# Substitutions in a minibinder against a DUF1398 domain-containing protein

The target is a DUF1398 domain-containing protein from Planctomycetia.

Target sequence: MKRLMGITYKDWVVKFGLDPKKHYHSEDSKRGFSFFIETNEFLFIDEVLASINIYNFPAASNIPGFVFPVETGFEKLLAILAAEGIDWELYQEYSYEHWVVIKLLQQGLLYEFQFDFDDHTLKLQRVRLERDRDRI

Starting binder sequence: MSENEKAEEEYEKAMKEFKEKVDKILDDPSLSKEEFYKLMKEASREFVKKFMKILDSISDEEFYKRLKERYMREDDFVMRVAFEYFPLHRR

This is the structural model for those sequences.
Amino acid sequence: MKRLMGITYKDWVVKFGLDPKKHYHSEDSKRGFSFFIETNEFLFIDEVLASINIYNFPAASNIPGFVFPVETGFEKLLAILAAEGIDWELYQEYSYEHWVVIKLLQQGLLYEFQFDFDDHTLKLQRVRLERDRDRI
Amino acid sequence: MSENEKAEEEYEKAMKEFKEKVDKILDDPSLSKEEFYKLMKEASREFVKKFMKILDSISDEEFYKRLKERYMREDDFVMRVAFEYFPLHRR
């Protein structure tokens, strides 16, 4: 899966036999667009795959290092990470106003929580695999 | 014009201004990484403040929910594209 990072949209569509006319995507702009396959979002920047975003977190995942339950709240997630000895840090670049993002250092996964305006809780919205800009 | 139509028009204006500010930030070749993140966070804060004021004006609970969901989706996409675009175009 991480070997797909940097693939062009054209090559990705050909490799997987996808019909580009049957896109499921959110917003589209000249800088980037996204393409959904079920609950997995593939974000392309300048038509190059930049990140994969996962909105459904089954107990069994196709993503290496994704091993714990999806219903885990923010505080319980941190307790599990501590108990399992999993190193993490606040990902300050992506943490703003109503978003809290933590990075699992060995796994290279971003856990992205959104703060709800009305009930004032952090809710896990997605797990993201980003293009590895820190690994050359 | 109805309360809902007025709120939606104000939202679309605020979103347009937000997108224009983000485009200017992304088009500025002189920005450091620290300056980029600072300006992006400031732009997001300004938009959230305008949006919260728009939400406060809405009495229709179903419209309130739809506009809030629209904001969370559209703001998130603008920010994600910007955060991923900047590193790819920094030399």

All structures and outcomes described here are computed predictions, not laboratory measurements.

## D23Y, D75E, P87D and L88K

This variant is a better predicted binder than the starting sequence and becomes the working design, the reference for subsequent changes. In helix 3, Lys88 retains leucine's packing against target Ile45, gives up target Arg131, and adds a hydrogen bond to the Ile45 backbone and a salt bridge to neighboring Asp46. Asp87 hydrogen-bonds to target Tyr94, where proline had no steady partner. The longer Glu75 hydrogen-bonds to target Tyr96 and His98, which aspartate only grazed. In helix 1, Tyr23 replaces a salt bridge to target Arg31 with packing. The new polar contacts plausibly account for the gain, although no substitution is isolated.

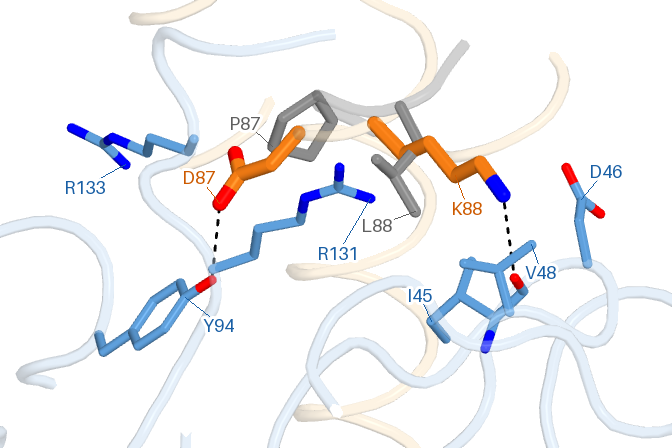
L88K and P87D near target Ile45, Asp46 and Tyr94, with old side chains in gray, new ones in orange and target residues in blue. Dashes in these pictures mark polar contacts in a single prediction; the text counts only contacts that most of the models share.

## Y71F

Y71F leaves predicted binding essentially unchanged and is not retained. In helix 3, phenylalanine still packs against target Phe117 but loses tyrosine's hydrogen bond and packing with target His98. The hydroxyl appears dispensable, though new contact between binder Tyr23 and target Asp28 may compensate.

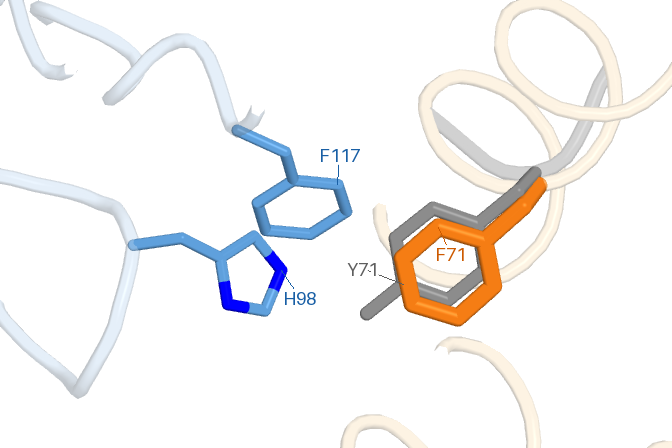
Y71F beside target His98 and Phe117.

## K41A, D76M, M79R and Y85M

These substitutions are predicted to destabilize the complex severely, leaving no reliable binding arrangement, and are discarded. In the working design, Lys41 in helix 2 hydrogen-bonds to the target backbone at Gln92 and Ser95, and Asp76 in helix 3 pairs with target Arg126. Neither alanine nor methionine can supply these interactions. The other changes put a charge where Met79 lay against target Tyr96 and remove the Tyr85 ring from target Arg31 and Ile45. Any of them could contribute.

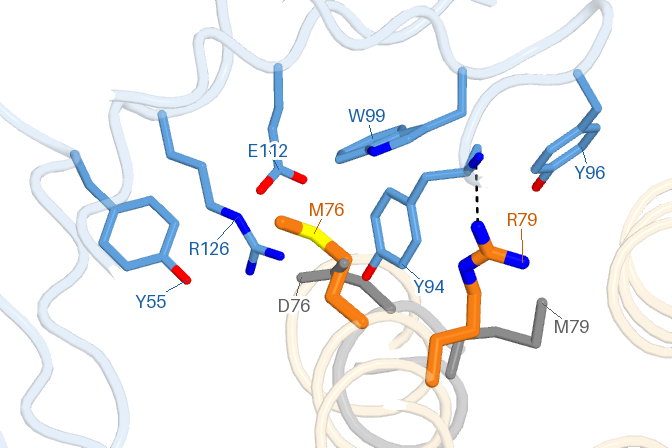
D76M and M79R with target Tyr96, Trp99 and Arg126.

## M72G, V81H, E84T and K88R

The calculation strongly disfavors this helix 3 variant, and the working design stands. Gly72 largely abandons methionine's packing on target Gln114 and Phe117, while His81 shifts contact from target Arg31 to Ile45. Thr84 hydrogen-bonds to target Glu130 but loses glutamate's bonds to Ser51 and Arg128. Arg88 leaves target Ile45 and Asp46 for the backbone of Arg131, bringing positive charges together. Lost packing and poorer charge pairing probably both matter.

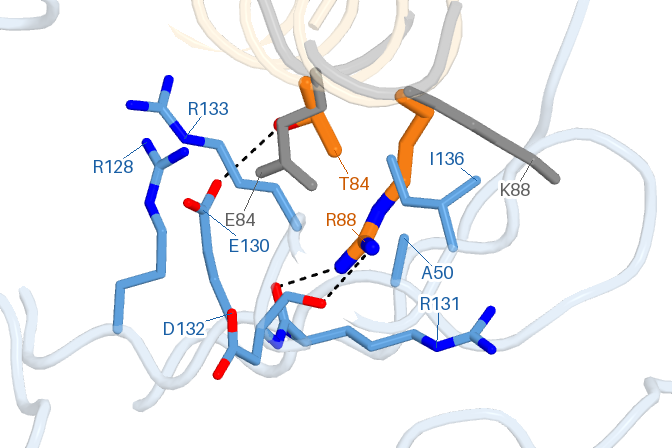
E84T and K88R near target Arg128, Glu130 and Arg131.

## M15F, K33S, M52K and M72F

A predicted gain follows, and all these substitutions are carried forward. Phe72 in helix 3 keeps methionine's contacts with target Gln114 and Phe117 and adds His98, suggesting that a broad ring suits this aromatic patch. In helix 2, Lys52 packs against target Phe117, presumably through its aliphatic stem, where methionine had no stable contact in the preceding design. Ser33 forfeits a salt bridge to target Glu93, and position 15 in helix 1 remains off the interface. Credit cannot be assigned individually.

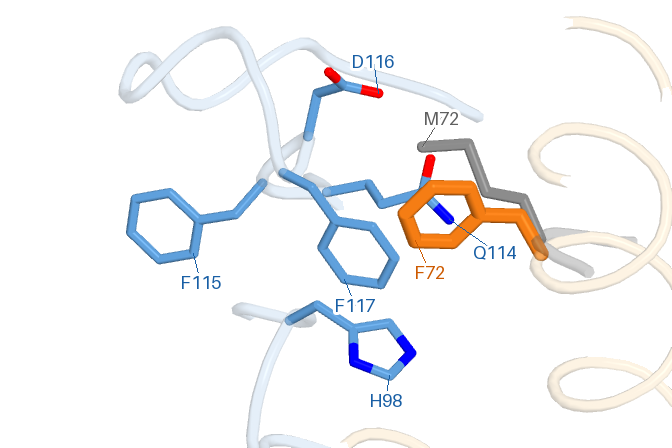
M72F against target His98, Gln114 and Phe117.

## D27F, Y71W, V81N and D87Y

This variant is expected to be a much weaker binder and is set aside, with no dependable placement on the target. It removes carboxylates that engaged target Arg31 (from Asp27) and target Tyr94 and Arg133 (from Asp87). It also enlarges the ring facing target His98 and Phe117 and puts a polar amide where Val81 packed on target Arg31 and Gly32. The responsible change is unresolved.

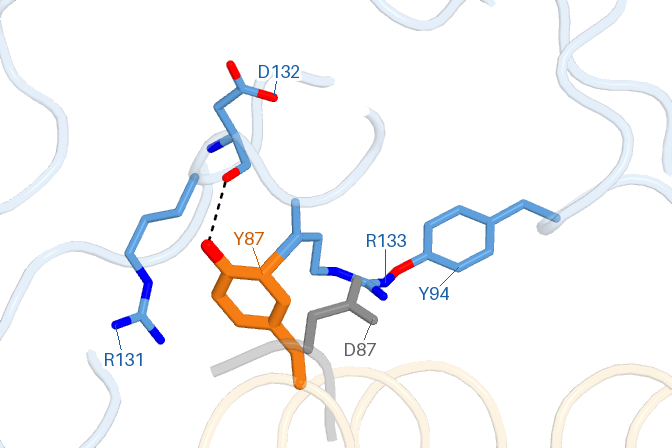
D87Y near target Tyr94 and Arg133.

## E84D

Shortening this helix 3 side chain yields a poorer predicted binder, so glutamate stays. Aspartate preserves the bonds to target Ser51 and Arg128 and even adds one to Tyr94. However, it exchanges packing on target Leu43 for Ala50 and lies near the like-charged Glu130. Glutamate's extra methylene may let it cover the hydrophobic surface while placing its charge more favorably.

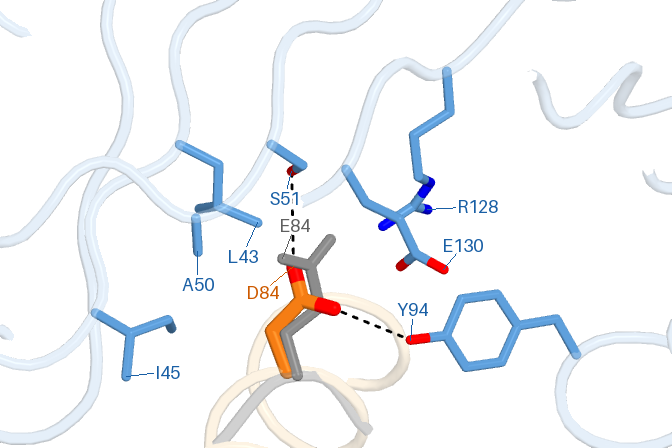
E84D among target Leu43, Ile45, Ser51, Arg128 and Glu130.

## L26S, R80E, F83M and Y85R

The result is a large predicted loss, and the variant is dropped. In helix 3, Glu80 forms salt bridges with target Arg126 and Arg128 but faces Glu41, formerly arginine's partner. Arg85 likewise gains target Asp46 while placing its charge beside Arg31. Met83 keeps phenylalanine's partners, target Tyr94 and Tyr96, and Ser26 in helix 1 loses a marginal contact with target Arg31. Hydrogen bonds from binder Glu75, Glu84 and Lys88 also disappear. New salt bridges evidently need not improve a surface of mixed charge.

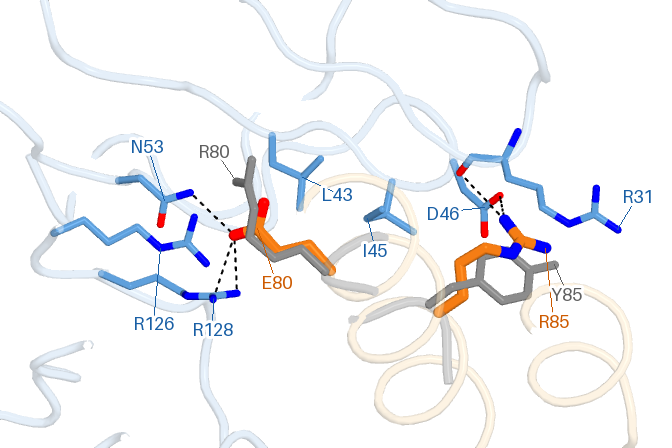
R80E and Y85R with target Arg31, Asp46, Arg126 and Arg128.

## V48L

V48L is predicted to stabilize the complex and joins the working design. From helix 2, valine packed only against target Phe117, whereas leucine also reaches His98. Nearby, binder Tyr71 regains a hydrogen bond to target His98 as Glu75 loses its own, and binder Phe51 loses its packing on target Phe117. The longer hydrophobic side chain probably fills this patch more completely.

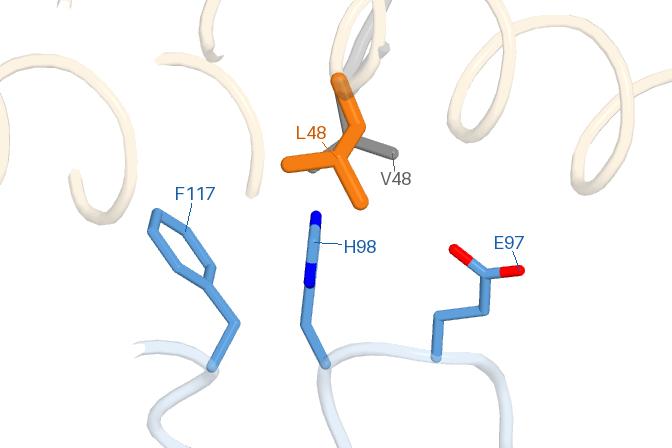
V48L beside target His98 and Phe117.

## L48F, F51G, E75K and R80K

This combination is a far poorer predicted binder, lacks a well-defined binding mode and is not kept. It enlarges Leu48 against target His98 and Phe117, reverses the charge of Glu75 beside target Tyr96, and shortens Arg80, the partner of target Glu41. Phe51 hardly meets the target, but glycine there could weaken helix 2 itself.

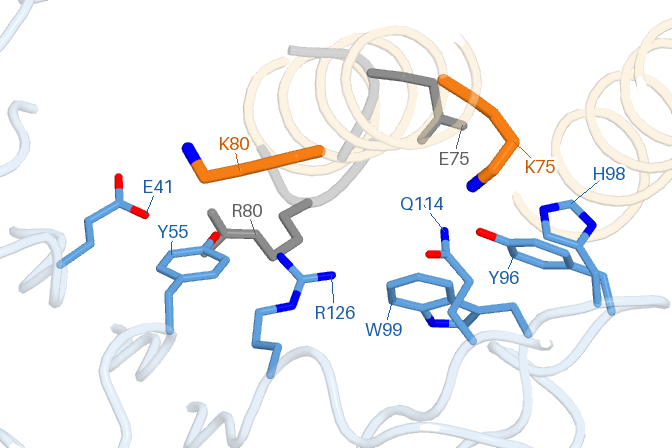
R80K and E75K near target Glu41, Tyr96 and Arg126.

## K52Y, F77H, M79W and E84M

Predicted binding falls sharply, with no trustworthy complex, and the working design is unchanged. Met84 cannot reproduce glutamate's bonds to target Ser51 and Arg128, and His77 is more polar than the phenylalanine that lay on target Phe33 and Leu43. Tyr52 and Trp79 could crowd target Phe117 and Tyr96, respectively. These explanations cannot be separated.

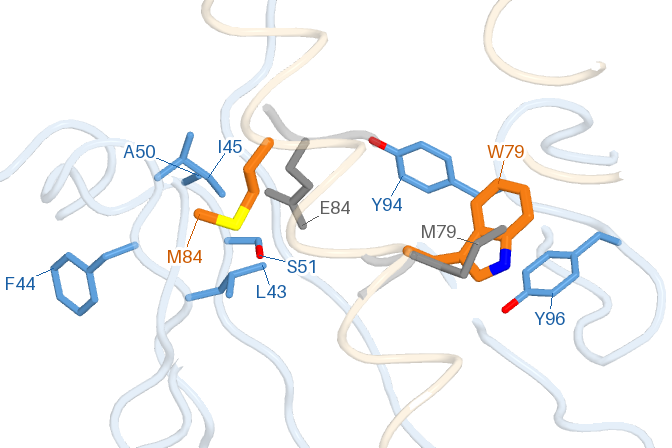
E84M and M79W overlaid on the earlier design's pose, near target Leu43, Ser51 and Tyr96.

## Y37F

Removing this hydroxyl from helix 2 is strongly disfavored by the calculation, and tyrosine is retained. Both rings pack against target Glu93, so the local contacts do not explain the loss. Elsewhere, binder Glu84 and Asp87 lose hydrogen bonds to target Ser51 and Tyr94, and binder Arg80 leaves target Arg128, suggesting a subtle shift of helix 3.

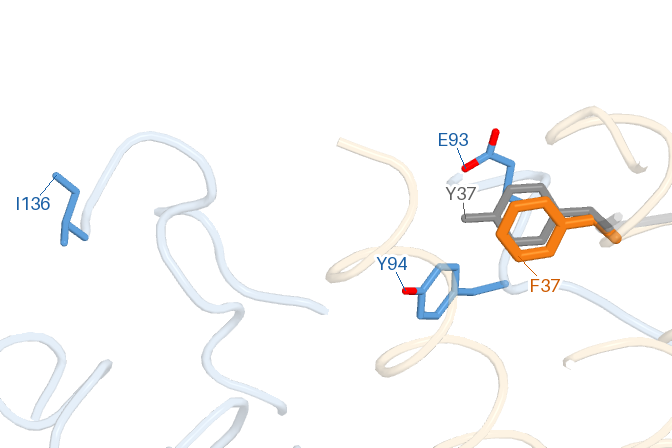
Y37F beside target Glu93 and Tyr94.

## Y37L

Leucine at the same position is also expected to make a weaker binder, though less markedly, and is not adopted. Packing on target Glu93 persists, but binder Glu84 loses target Ser51 and Leu43, and binder Arg80 again loses target Arg128. A new salt bridge from binder Lys19 to target Glu27 does not make up the difference. Both replacements lack the hydroxyl, which may help position the helices indirectly.

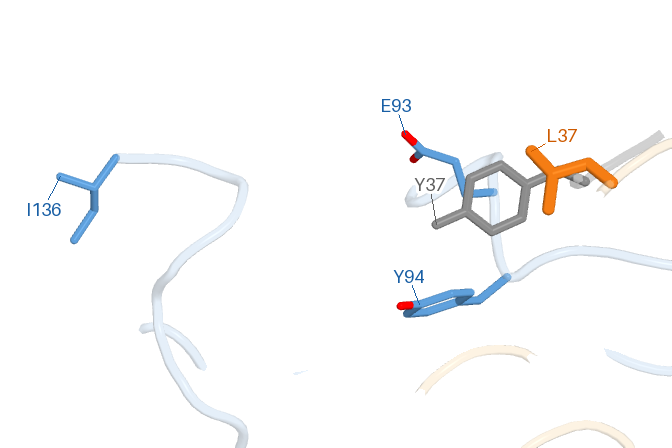
Y37L beside target Glu93 and Tyr94.

## D27E, L48G, R80K and F83L

The calculation heavily disfavors this variant and cannot place it with confidence, so it is discarded. Gly48 removes the side chain covering target His98 and Phe117, and Leu83 removes the ring against target Tyr94. Glu27 and Lys80 preserve charge but alter the reach toward target Arg31 and Glu41. Lost packing is a plausible, untested cause.

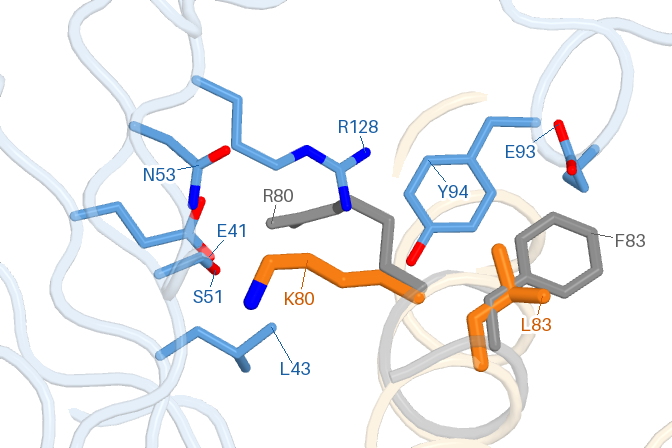
R80K and F83L superimposed on the earlier design's pose, with target Glu41, Tyr94 and Arg128.

## K41E, F72I, D87N and R91A

These substitutions bring a steep predicted loss, leave the binding geometry uncertain and are not carried forward. Unlike lysine, Glu41 cannot donate side-chain hydrogen bonds to the target backbone at Gln92 and Ser95. Ile72 removes the ring against target His98, Gln114 and Phe117, and Asn87 neutralizes the partner of target Tyr94. Arg91, in the terminal loop, only brushed target Ile136 and seems the least likely contributor.

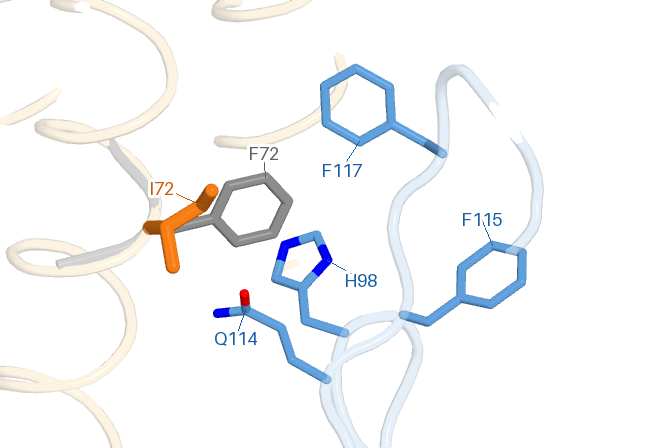
F72I laid onto the earlier design's pose, beside target His98, Gln114 and Phe117.

## L26P

L26P is expected to give a far weaker binder, with no credible docked structure, and leucine remains. Leu26 packs against target Arg31 from helix 1. Proline lacks a backbone amide hydrogen and may distort that helix, displacing neighboring Asp27 from its salt bridge with the same arginine.

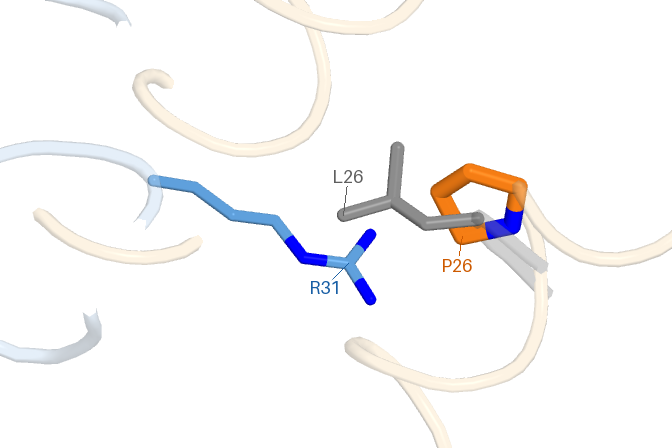
L26P mapped onto the earlier design's pose, next to target Arg31.

## The final design and the target's preferences

The best design overall is the V48L variant, which also carries M15F, D23Y, K33S, M52K, M72F, D75E, P87D and L88K. It is a much better predicted binder than the starting sequence, with a confidently modelled interface.

Final binder sequence: MSENEKAEEEYEKAFKEFKEKVYKILDDPSLSSEEFYKLMKEASREFLKKFKKILDSISDEEFYKRLKERYFREEDFVMRVAFEYFDKHRR

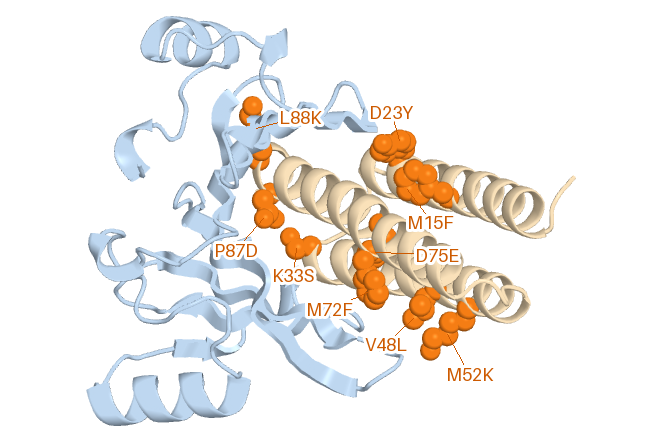
The final complex, with the target in pale blue, the binder in pale orange and side chains differing from the start as orange spheres.

The predictions favor generous packing around target His98 and Phe117, supplied by leucine at binder position 48 and aromatic rings at 71 and 72. Along helix 3, they favor glutamate over aspartate at 84, spanning target Leu43, Ser51 and Arg128. In helix 2, they favor tyrosine at 37 over phenylalanine or leucine.

Other preferences rest on modelled contacts and combined substitutions. Binder Lys41 and Lys88 donate hydrogen bonds to the target backbone, while Glu75 and Asp87 engage target Tyr96 and Tyr94. Binder Asp27, Asp76 and Arg80 complement target Arg31, Arg126 and Glu41, respectively, and Phe77, Met79, Val81, Phe83 and Tyr85 provide further packing. The calculations argue against proline at position 26 and, less directly, against glycine at packing positions, loss of these polar partners, and new charges that gain one salt bridge while facing a like charge.